# Nanobody swaps against an EfeO-type cupredoxin-like domain-containing protein

The target, an EfeO-type cupredoxin-like domain-containing protein: MTAAPATASPTVAVTDTPAPTETSAPVTETATPSPTNGGGQSVTIDLVAENVAFDTGTLTVPSGAEVTVSFDNRDSVPHNLAVYETVSADNPVFVGEIFSGPAQMTYTFTAPGEPGIYFFRCDVHPQQMTGDFIVE

The starting nanobody, numbered sequentially along its chain: QVQLQESGGGLVQPGGSLRLSCAASGSISSFLLVGWYRQAPGKQRELVAAIYDGGKTEYADSVKGRFTISRDNAKNTVYLQMNSLKPEDTAVYYCTAFSLRTIKTYWGQGTQVTVSS

Folding the sequences together gives this model.
């Protein structure tokens, strides 16, 4: 069986969830717009595991977004997606169900509200399958 | 509370063989994945070999055809047979085990393998 190429980059799709802030005042004030709440967006990511590797080392989502990950495990061995606050993996953001492939799994979770660089990995392969989970 | 203890490391000449053993304090059959990592001086830790509870194996490209991983669940032991050793195989070798119950990888203390004339 020829493994499908790991060609798909993670896709971040912003759905029809509108930005929640209505600023009605026509104030030409200087301040750089900052997100004032993190709960208005939904994103979809396509993620592939093949040959004991993710197809990307970076995932990027908006702060507080509802994240849907379409995870395609093309290997016959178990994988998951797990997201942690740091590389130590002491503080989970999300721990996906571990499953063997070939198979797909849909994961859903809320991204952290605080922007920053978080950590994602496969819990089964914590040295080989890692990356940065960027919250903007 | 899983403890892993490696043995079988040492000094060997190029082209020689060693067999590493790793004894687990718990039932090795309860782990989804057991395996071996190594870390050479100044390098990152890397996967050498892994064996899953269903018997499938994985090997680093650099060791394929030379190393063989196996497990003996009755003895709670995982083995790494290392043949045709090269100086590049010099490293500390760590036994690992992944538990689905705890979602953790457990690490042994490491055993030194040195390939030198």
């Amino acid at each position: 069986m020829t493994a499908a190429p790991a060609t798909a980059s993670p896709t971040v799709a912003v759905t029809d969830t509108p930005a929640p802030t209505e600023t009605s005042a026509p104030v030409t004030e200087t301040a750089t717009p900052s997100p004032t709440n993190g709960g208005g967006q939904s994103v979809t990511i396509d993620l592939v595991a093949e040959n004991v590797a993710f197809d990307t080392g970076t995932l990027t989502v908006p702060s507080g977004a509802e994240v849907t990950v379409s995870f395609d495990n093309r290997d016959s061995v178990p994988h998951n997606l797990a997201v942690y606050e740091t590389v130590s993996a002491d503080n989970p953001v999300f721990v996906g169900e571990i499953f063997s492939g070939p198979a797909q799994m849909t994961y859903t979770f809320t991204a952290p509200g605080e922007p920053g660089i978080y950590f994602f990995r496969c819990d089964v392969h914590p040295q080989q399958m890692t990356g940065d989970f960027i919250v903007e | 509370q899983v403890q892993l203890q490696e043995s079988g490391g040492g000094l060997v000449q190029p082209g020689g063989s060693l067999r590493l053993s790793c004894a687990a304090s718990g039932s090795i059959s309860s782990f989804l994945l057991v395996g071996w990592y190594r870390q050479a001086p100044g390098k990152q830790r890397e996967l050498v070999a892994a064996i899953y509870d269903g018997g499938k194996t994985e090997y680093a490209d650099s060791v394929k055809g030379r190393f063989t991983i196996s497990r003996d669940n009755a003895k709670n032991t995982v083995y790494l047979q290392m043949n045709s050793l090269k100086p590049e195989d010099t490293a500390v070798y760590y036994c690992t085990a992944f538990s689905l119950r705890t979602i953790k990888t457990y690490w042994g203390q490491g055993t030194q393998v040195t390939v030198s004339s």

All structures and outcomes here are computed predictions, not measurements.

## Trial 1: Y52L and F98L

Does predicted binding survive Y52L and F98L intact?

No, it weakens sharply. In the starting design, the binder's Y52 in CDR2 rests against target V77 and P78 and hydrogen-bonds to H125. The binder's F98 in CDR3 lies against target I98, D123 and V124. With leucines in their place, the model cannot position the nanobody reliably. Leucine is hydrophobic but lacks a broad ring, so lost contact area is a plausible cause.

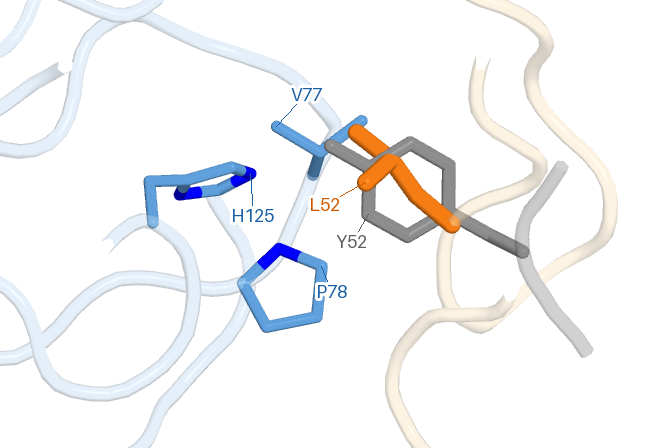
Y52L beside target V77, P78 and H125, with the old side chain gray, the new one orange and the target's residues blue. Here and below, any dashes link polar atoms that lie close in one sampled model; only those that persist from model to model count as bonds in the text.

## Trial 2: K56S and E58L

Suppose someone swapped in K56S and E58L. Would that be an upgrade for predicted binding?

No, a steep downgrade, with no dependable pose. Both positions are in CDR2. The binder's K56 hydrogen-bonds to target S76 and leans on S76 and V77, while its E58 only grazes target V52 and V77. Serine may be too short to cover that patch, and leucine removes a charge, but their effects cannot be separated.

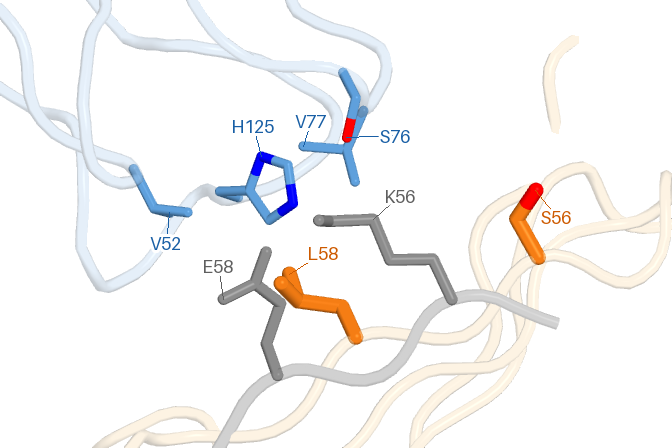
E58L and K56S near target V52, S76, V77 and H125.

## Trial 3: L32I and E58R

Gain, loss or no change in predicted binding from L32I and E58R?

A large loss, and the placement becomes uncertain. The binder's L32 in CDR1 sits against target P78 and V124. Isoleucine is just as greasy but branches nearer the backbone, which may spoil that fit. E58R also reverses a charge at the edge of the interface.

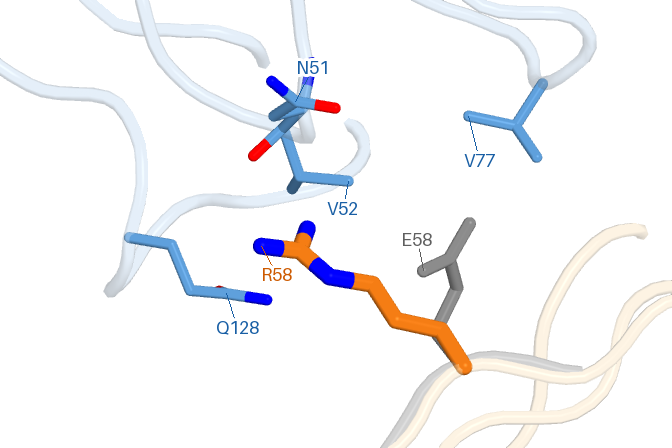
E58R near target N51, V52, V77 and Q128.

## Trial 4: L33F, Y52D and F98Y

Does modelled binding come through L33F, Y52D and F98Y intact?

No, it falls drastically, and no convincing complex forms. L33F enlarges a CDR1 residue that just brushes target V124 and H125. Y52D puts a charge against the nonpolar target V77 and P78, and F98Y brings a hydroxyl toward target I98 and V124. Burying polar groups without partners is costly, which could account for the drop.

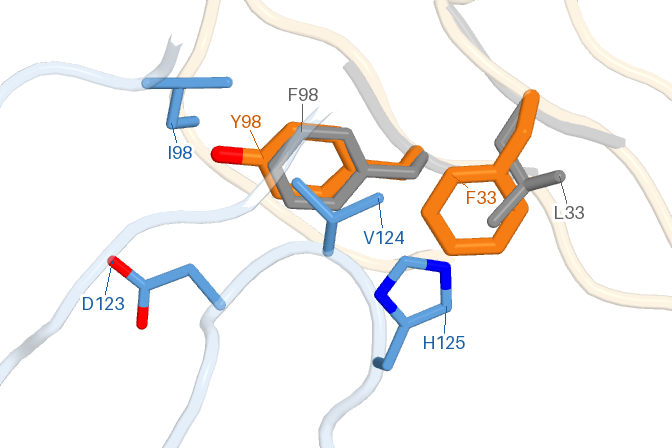
F98Y and L33F beside target I98, D123, V124 and H125.

## Trial 5: Y52G and T105F

Would swapping in Y52G and T105F be an upgrade for predicted binding?

No, a major downgrade that leaves the pose unresolved. Glycine removes the whole side chain that meets target V77, P78 and H125, probably leaving a gap. The binder's T105 in CDR3 only skims target D123 and P126, and a ring there does not rescue the pair.

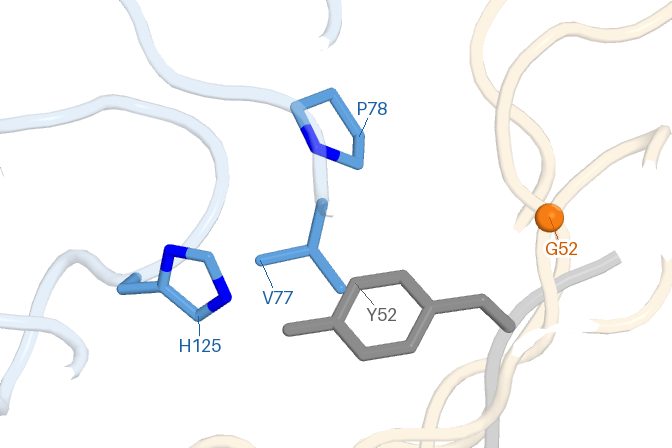
Y52G beside target V77, P78 and H125.

## Trial 6: Y52H and L100Y

Is the prediction for Y52H and L100Y a gain, a loss or no change?

A heavy loss, without a trustworthy pose. Histidine keeps a ring at binder position 52, but a smaller, more polar one that may suit target V77 and P78 poorly. In CDR3, tyrosine replaces a leucine resting on target I98 and could also be responsible.

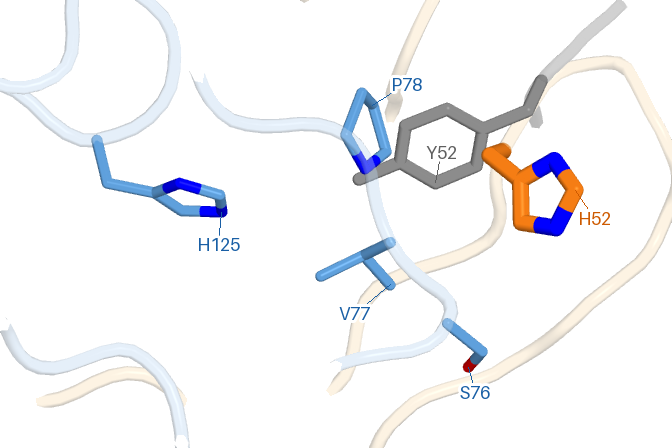
Y52H beside target S76, V77, P78 and H125.

## Trial 7: L100R and I103W

Does predicted binding survive L100R and I103W?

Yes, and it improves. The binder's I103 in CDR3 touches only target D123, whereas W103 spreads across V95, I98 and D123 and hydrogen-bonds to D123. Tryptophan suits such a mixed patch, offering a wide face to the hydrophobic residues and a ring NH to the acid. The binder's R100 keeps leucine's contact with target I98, and as the pose shifts, its T105 settles against target P126.

The contacts point toward tryptophan, though neither swap is tested alone. Both carry forward into the best design so far.

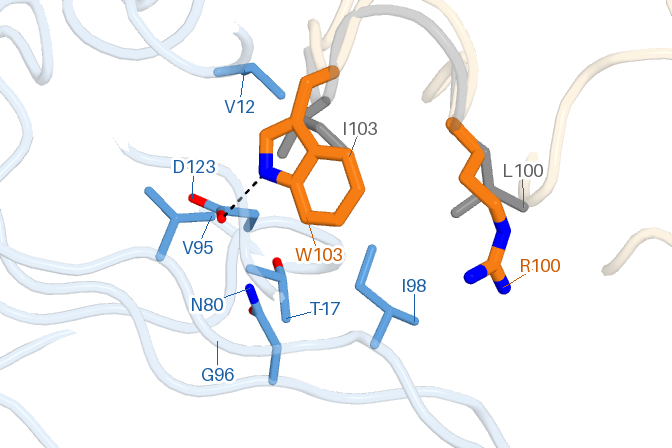
I103W and L100R near target N80, V95, G96, I98 and D123.

## Trial 8: L33D and W103Q

Suppose L33D and W103Q go in next. Is that a predicted upgrade?

No, a severe downgrade, with no reliable placement. Glutamine can donate a hydrogen bond but lacks tryptophan's broad cover for target V95 and I98. The binder's L33 now rests on target V124, and aspartate would bring a negative charge to that nonpolar side chain, near the acidic D123. Either change could do the damage.

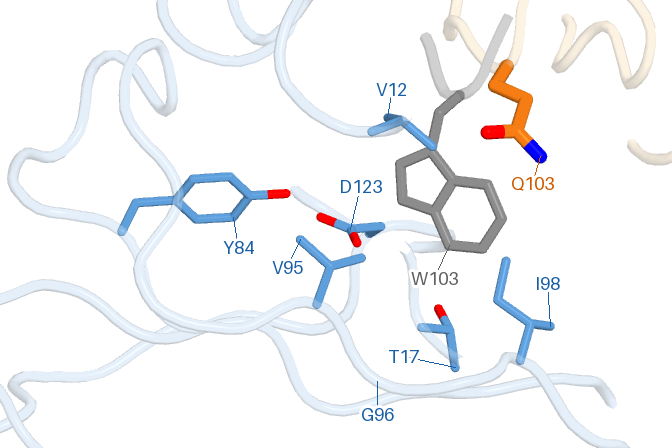
W103Q near target Y84, V95, G96, I98 and D123.

## Trial 9: L32I, F98W and T102L

Gain, loss or no change in modelled binding from L32I, F98W and T102L?

A large loss, leaving the complex uncertain. The binder's L32 and F98 both touch target I98 and V124, so reshaping one while enlarging the other may crowd a shared surface. The binder's T102 in CDR3 has no stable target contact to lose.

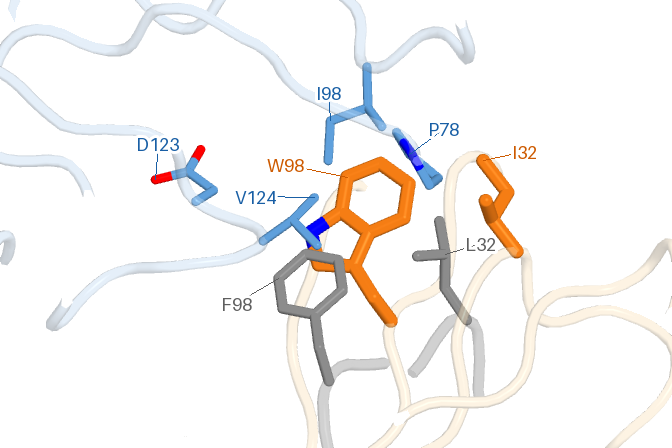
F98W and L32I beside target P78, I98, D123 and V124.

## Trial 10: Y52N, F98Y and R100G

Does predicted binding hold up under Y52N, F98Y and R100G?

No, it weakens greatly, and the model finds no firm pose. Asparagine offers less surface to target V77, P78 and H125, while tyrosine adds a polar tip near target I98 and V124. Glycine gives up the side chain that binder position 100 lays on target I98, and may loosen CDR3 too.

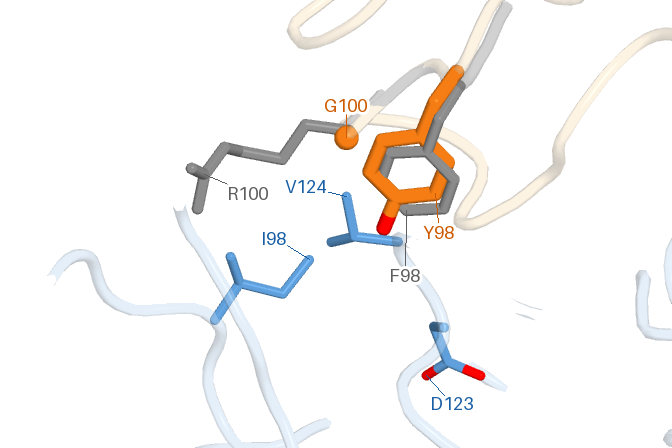
F98Y and R100G beside target I98, D123 and V124.

## Trial 11: L33F, Y52R and E58I

Suppose someone tried L33F, Y52R and E58I. Would modelled binding be upgraded?

No, sharply downgraded, with the placement in doubt. The binder's L33 meets target V124, and its E58 now lies against target V52 and V77. More hydrophobic residues look reasonable at both, but they arrive with a flexible, charged arginine in place of the ring on target V77 and P78. That mismatch is one possible explanation.

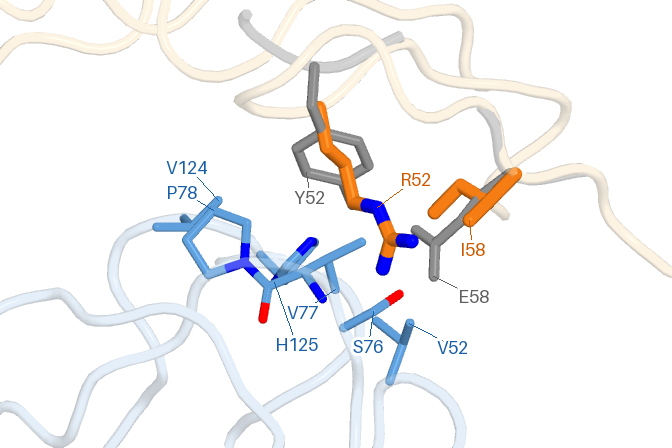
Y52R and E58I near target V52, V77, P78 and H125.

## Trial 12: L33I, Y52L and F98W

Do L33I, Y52L and F98W bring a predicted gain, a loss or no change?

A steep loss, with no credible pose. All three new residues are hydrophobic, yet they change the shapes presented to target V77, P78, I98 and V124. This surface seems to need a particular fit as well as nonpolar chemistry.

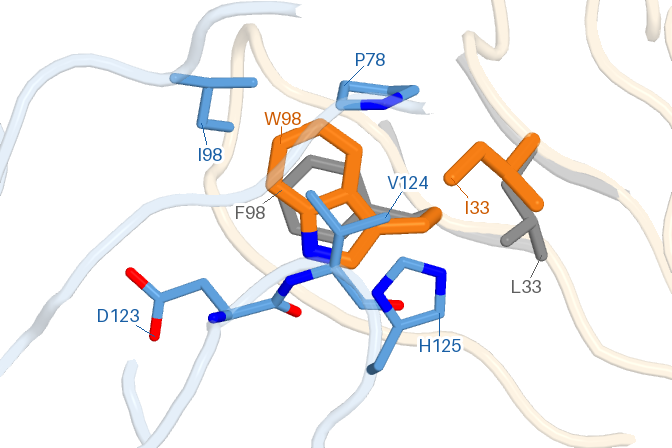
F98W and L33I beside target P78, I98, D123, V124 and H125.

## Trial 13: F31L and K56I

Is predicted binding still intact after F31L and K56I?

Yes, and it strengthens. Binder position 31 in CDR1 makes no lasting target contact before or after. The binder's I56 still touches target S76 but gives up lysine's hydrogen bond to it and the contact with V77, and the pose shifts.

These contacts do not explain the gain, though they show that the model can do without lysine's hydrogen bond. Both swaps join the best design so far.

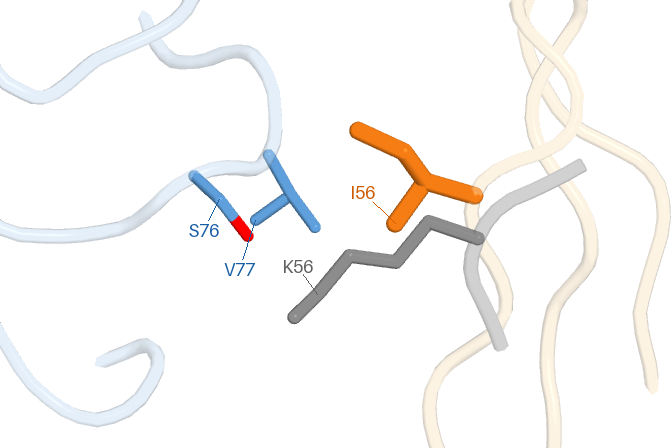
K56I beside target S76 and V77.

## Trial 14: F98Y, R100Y and T105Q

Would F98Y, R100Y and T105Q together be an upgrade for expected binding?

No, a large downgrade without a settled pose. By now the binder's R100 only grazes target I98, and its T105 only grazes target D123 and P126. The binder's F98 has the most contact to lose, so suspicion falls on the added hydroxyl, though F98Y never appears alone.

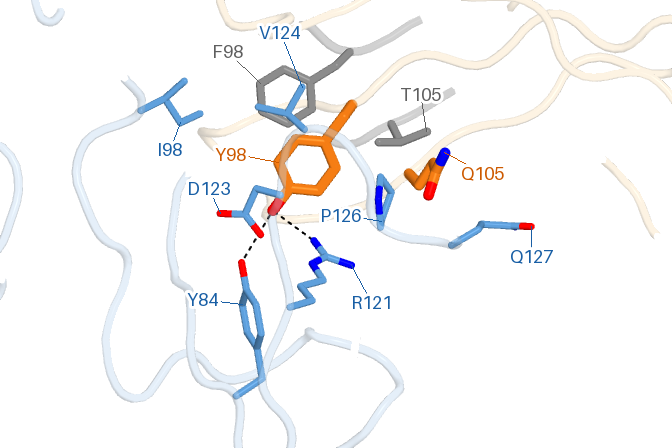
F98Y and T105Q near target I98, D123, V124, P126 and Q127.

## Trial 15: Y52S, F98M and W103P

Gain, loss or no change in computed binding from Y52S, F98M and W103P?

A severe loss, and the nanobody has no clear placement. The swaps remove the aromatic rings that cover target V77, P78, V95, I98 and V124. Proline also cannot donate tryptophan's hydrogen bond to target D123, and it may distort CDR3.

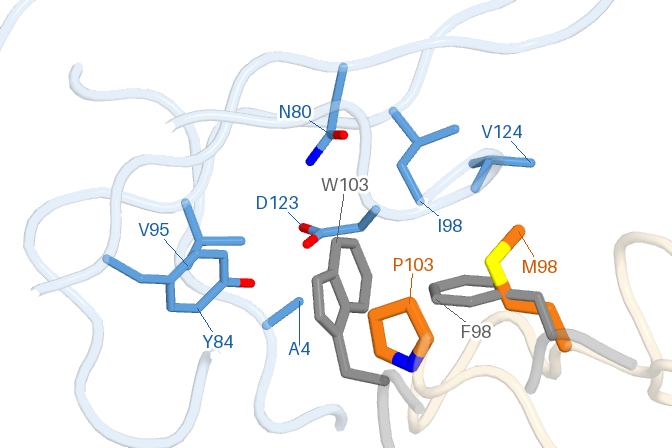
W103P and F98M near target V95, I98, D123 and V124.

## Trial 16: Y52F and S99G

Does predicted binding survive Y52F and S99G intact?

No, it weakens greatly, although the model does yield a pose. The binder's F52 keeps target V77 and P78 and reaches V124 but loses H125, which hydrogen-bonds to the binder's E58 instead. The binder's L32 loses its contact with target P78.

Position 99 in the binder's CDR3 has no consistent target contact either way, but glycine may loosen the loop beside its F98. The contacts alone do not account for so large a drop.

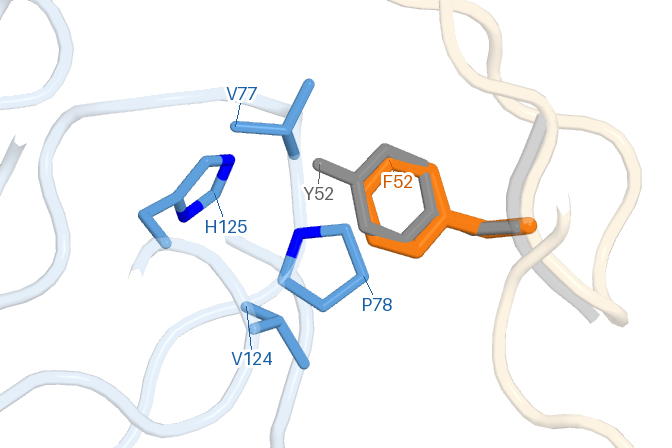
Y52F beside target V77, P78, V124 and H125.

## Trial 17: L32F, E58R and F98I

Suppose someone swapped in L32F, E58R and F98I. Would the model call that an upgrade?

No, a drastic downgrade, with no reliable complex. Moving the ring from binder position 98 to 32 probably fails to recreate their joint fit on target I98 and V124. E58R also puts a positive charge at a position that brushes target V52 and H125.

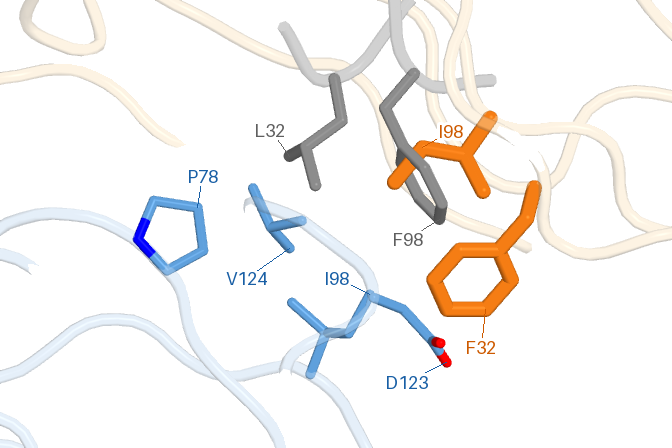
F98I and L32F beside target P78, I98, D123 and V124.

## Trial 18: L33R, Y52F and I56L

Gain, loss or no change in predicted binding from L33R, Y52F and I56L?

A gain. Where the binder's L33 only brushes target V124 and H125, R33 lies against both and hydrogen-bonds to the V124 backbone. Arginine's long stem can pack while its tip donates to a carbonyl. The binder's L56 touches target V77 as well as S76.

As in trial 16, the binder's F52 covers target V77, P78 and V124, and its E58 takes over the hydrogen bond to target H125. The opposite outcomes suggest that Y52F depends on the swaps that accompany it. All three are kept.

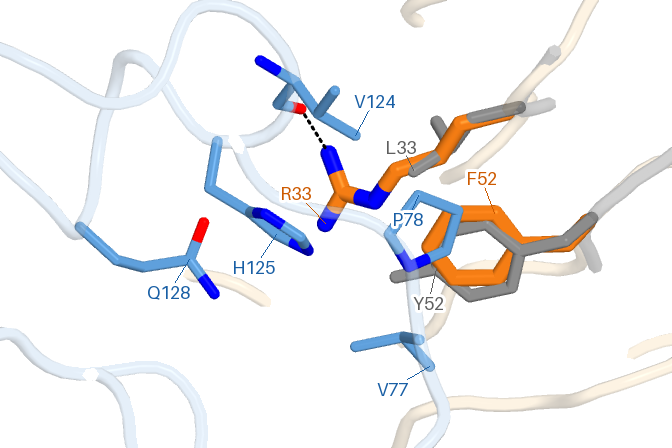
Y52F and L33R near target V77, P78, V124, H125 and Q128.

## The final design

Trial 18 gives the best design overall, with a confidently modelled interface and far better predicted binding than the start. It carries F31L, L33R, Y52F, K56L, L100R and I103W.

Its sequence: QVQLQESGGGLVQPGGSLRLSCAASGSISSLLRVGWYRQAPGKQRELVAAIFDGGLTEYADSVKGRFTISRDNAKNTVYLQMNSLKPEDTAVYYCTAFSRRTWKTYWGQGTQVTVSS

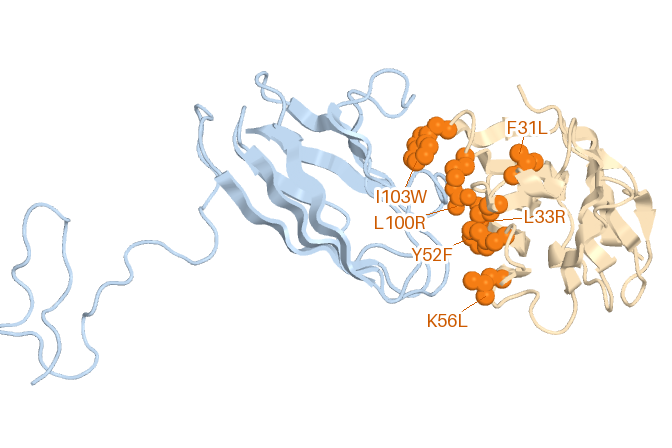
The whole final complex, with the target pale blue, the binder pale orange and the side chains that differ from the start as orange spheres.

## What this target wants from a binder

The predictions favor well-fitted hydrophobic side chains across the target's loops, supported by hydrogen bonds. Every trial combines swaps, so each preference is an inference.

At the center, they favor leucine at binder position 32 on target P78, I98 and V124, and phenylalanine at 98 on target I98 and D123. Binder position 103 suits tryptophan, which covers target V95 and I98 and hydrogen-bonds to D123. Binder position 52 suits a six-membered aromatic ring on target V77 and P78, with leucine at 56 covering target S76 and V77.

On the polar side, they favor arginine at binder position 33 reaching the target's V124 backbone and glutamate at 58 bonding to target H125, with threonine at 105 against target P126. The binder's framework residues Y37, L47 and W107 hold target Q127 and Q128, Y37 with a hydrogen bond to Q128, though no trial varies them.

The predictions argue against small, aliphatic or strongly polar replacements for the ring at binder position 52. They also discourage replacing the binder's L32, E58, F98 or W103, since every variant that does so fares far worse, even when the chemistry is similar.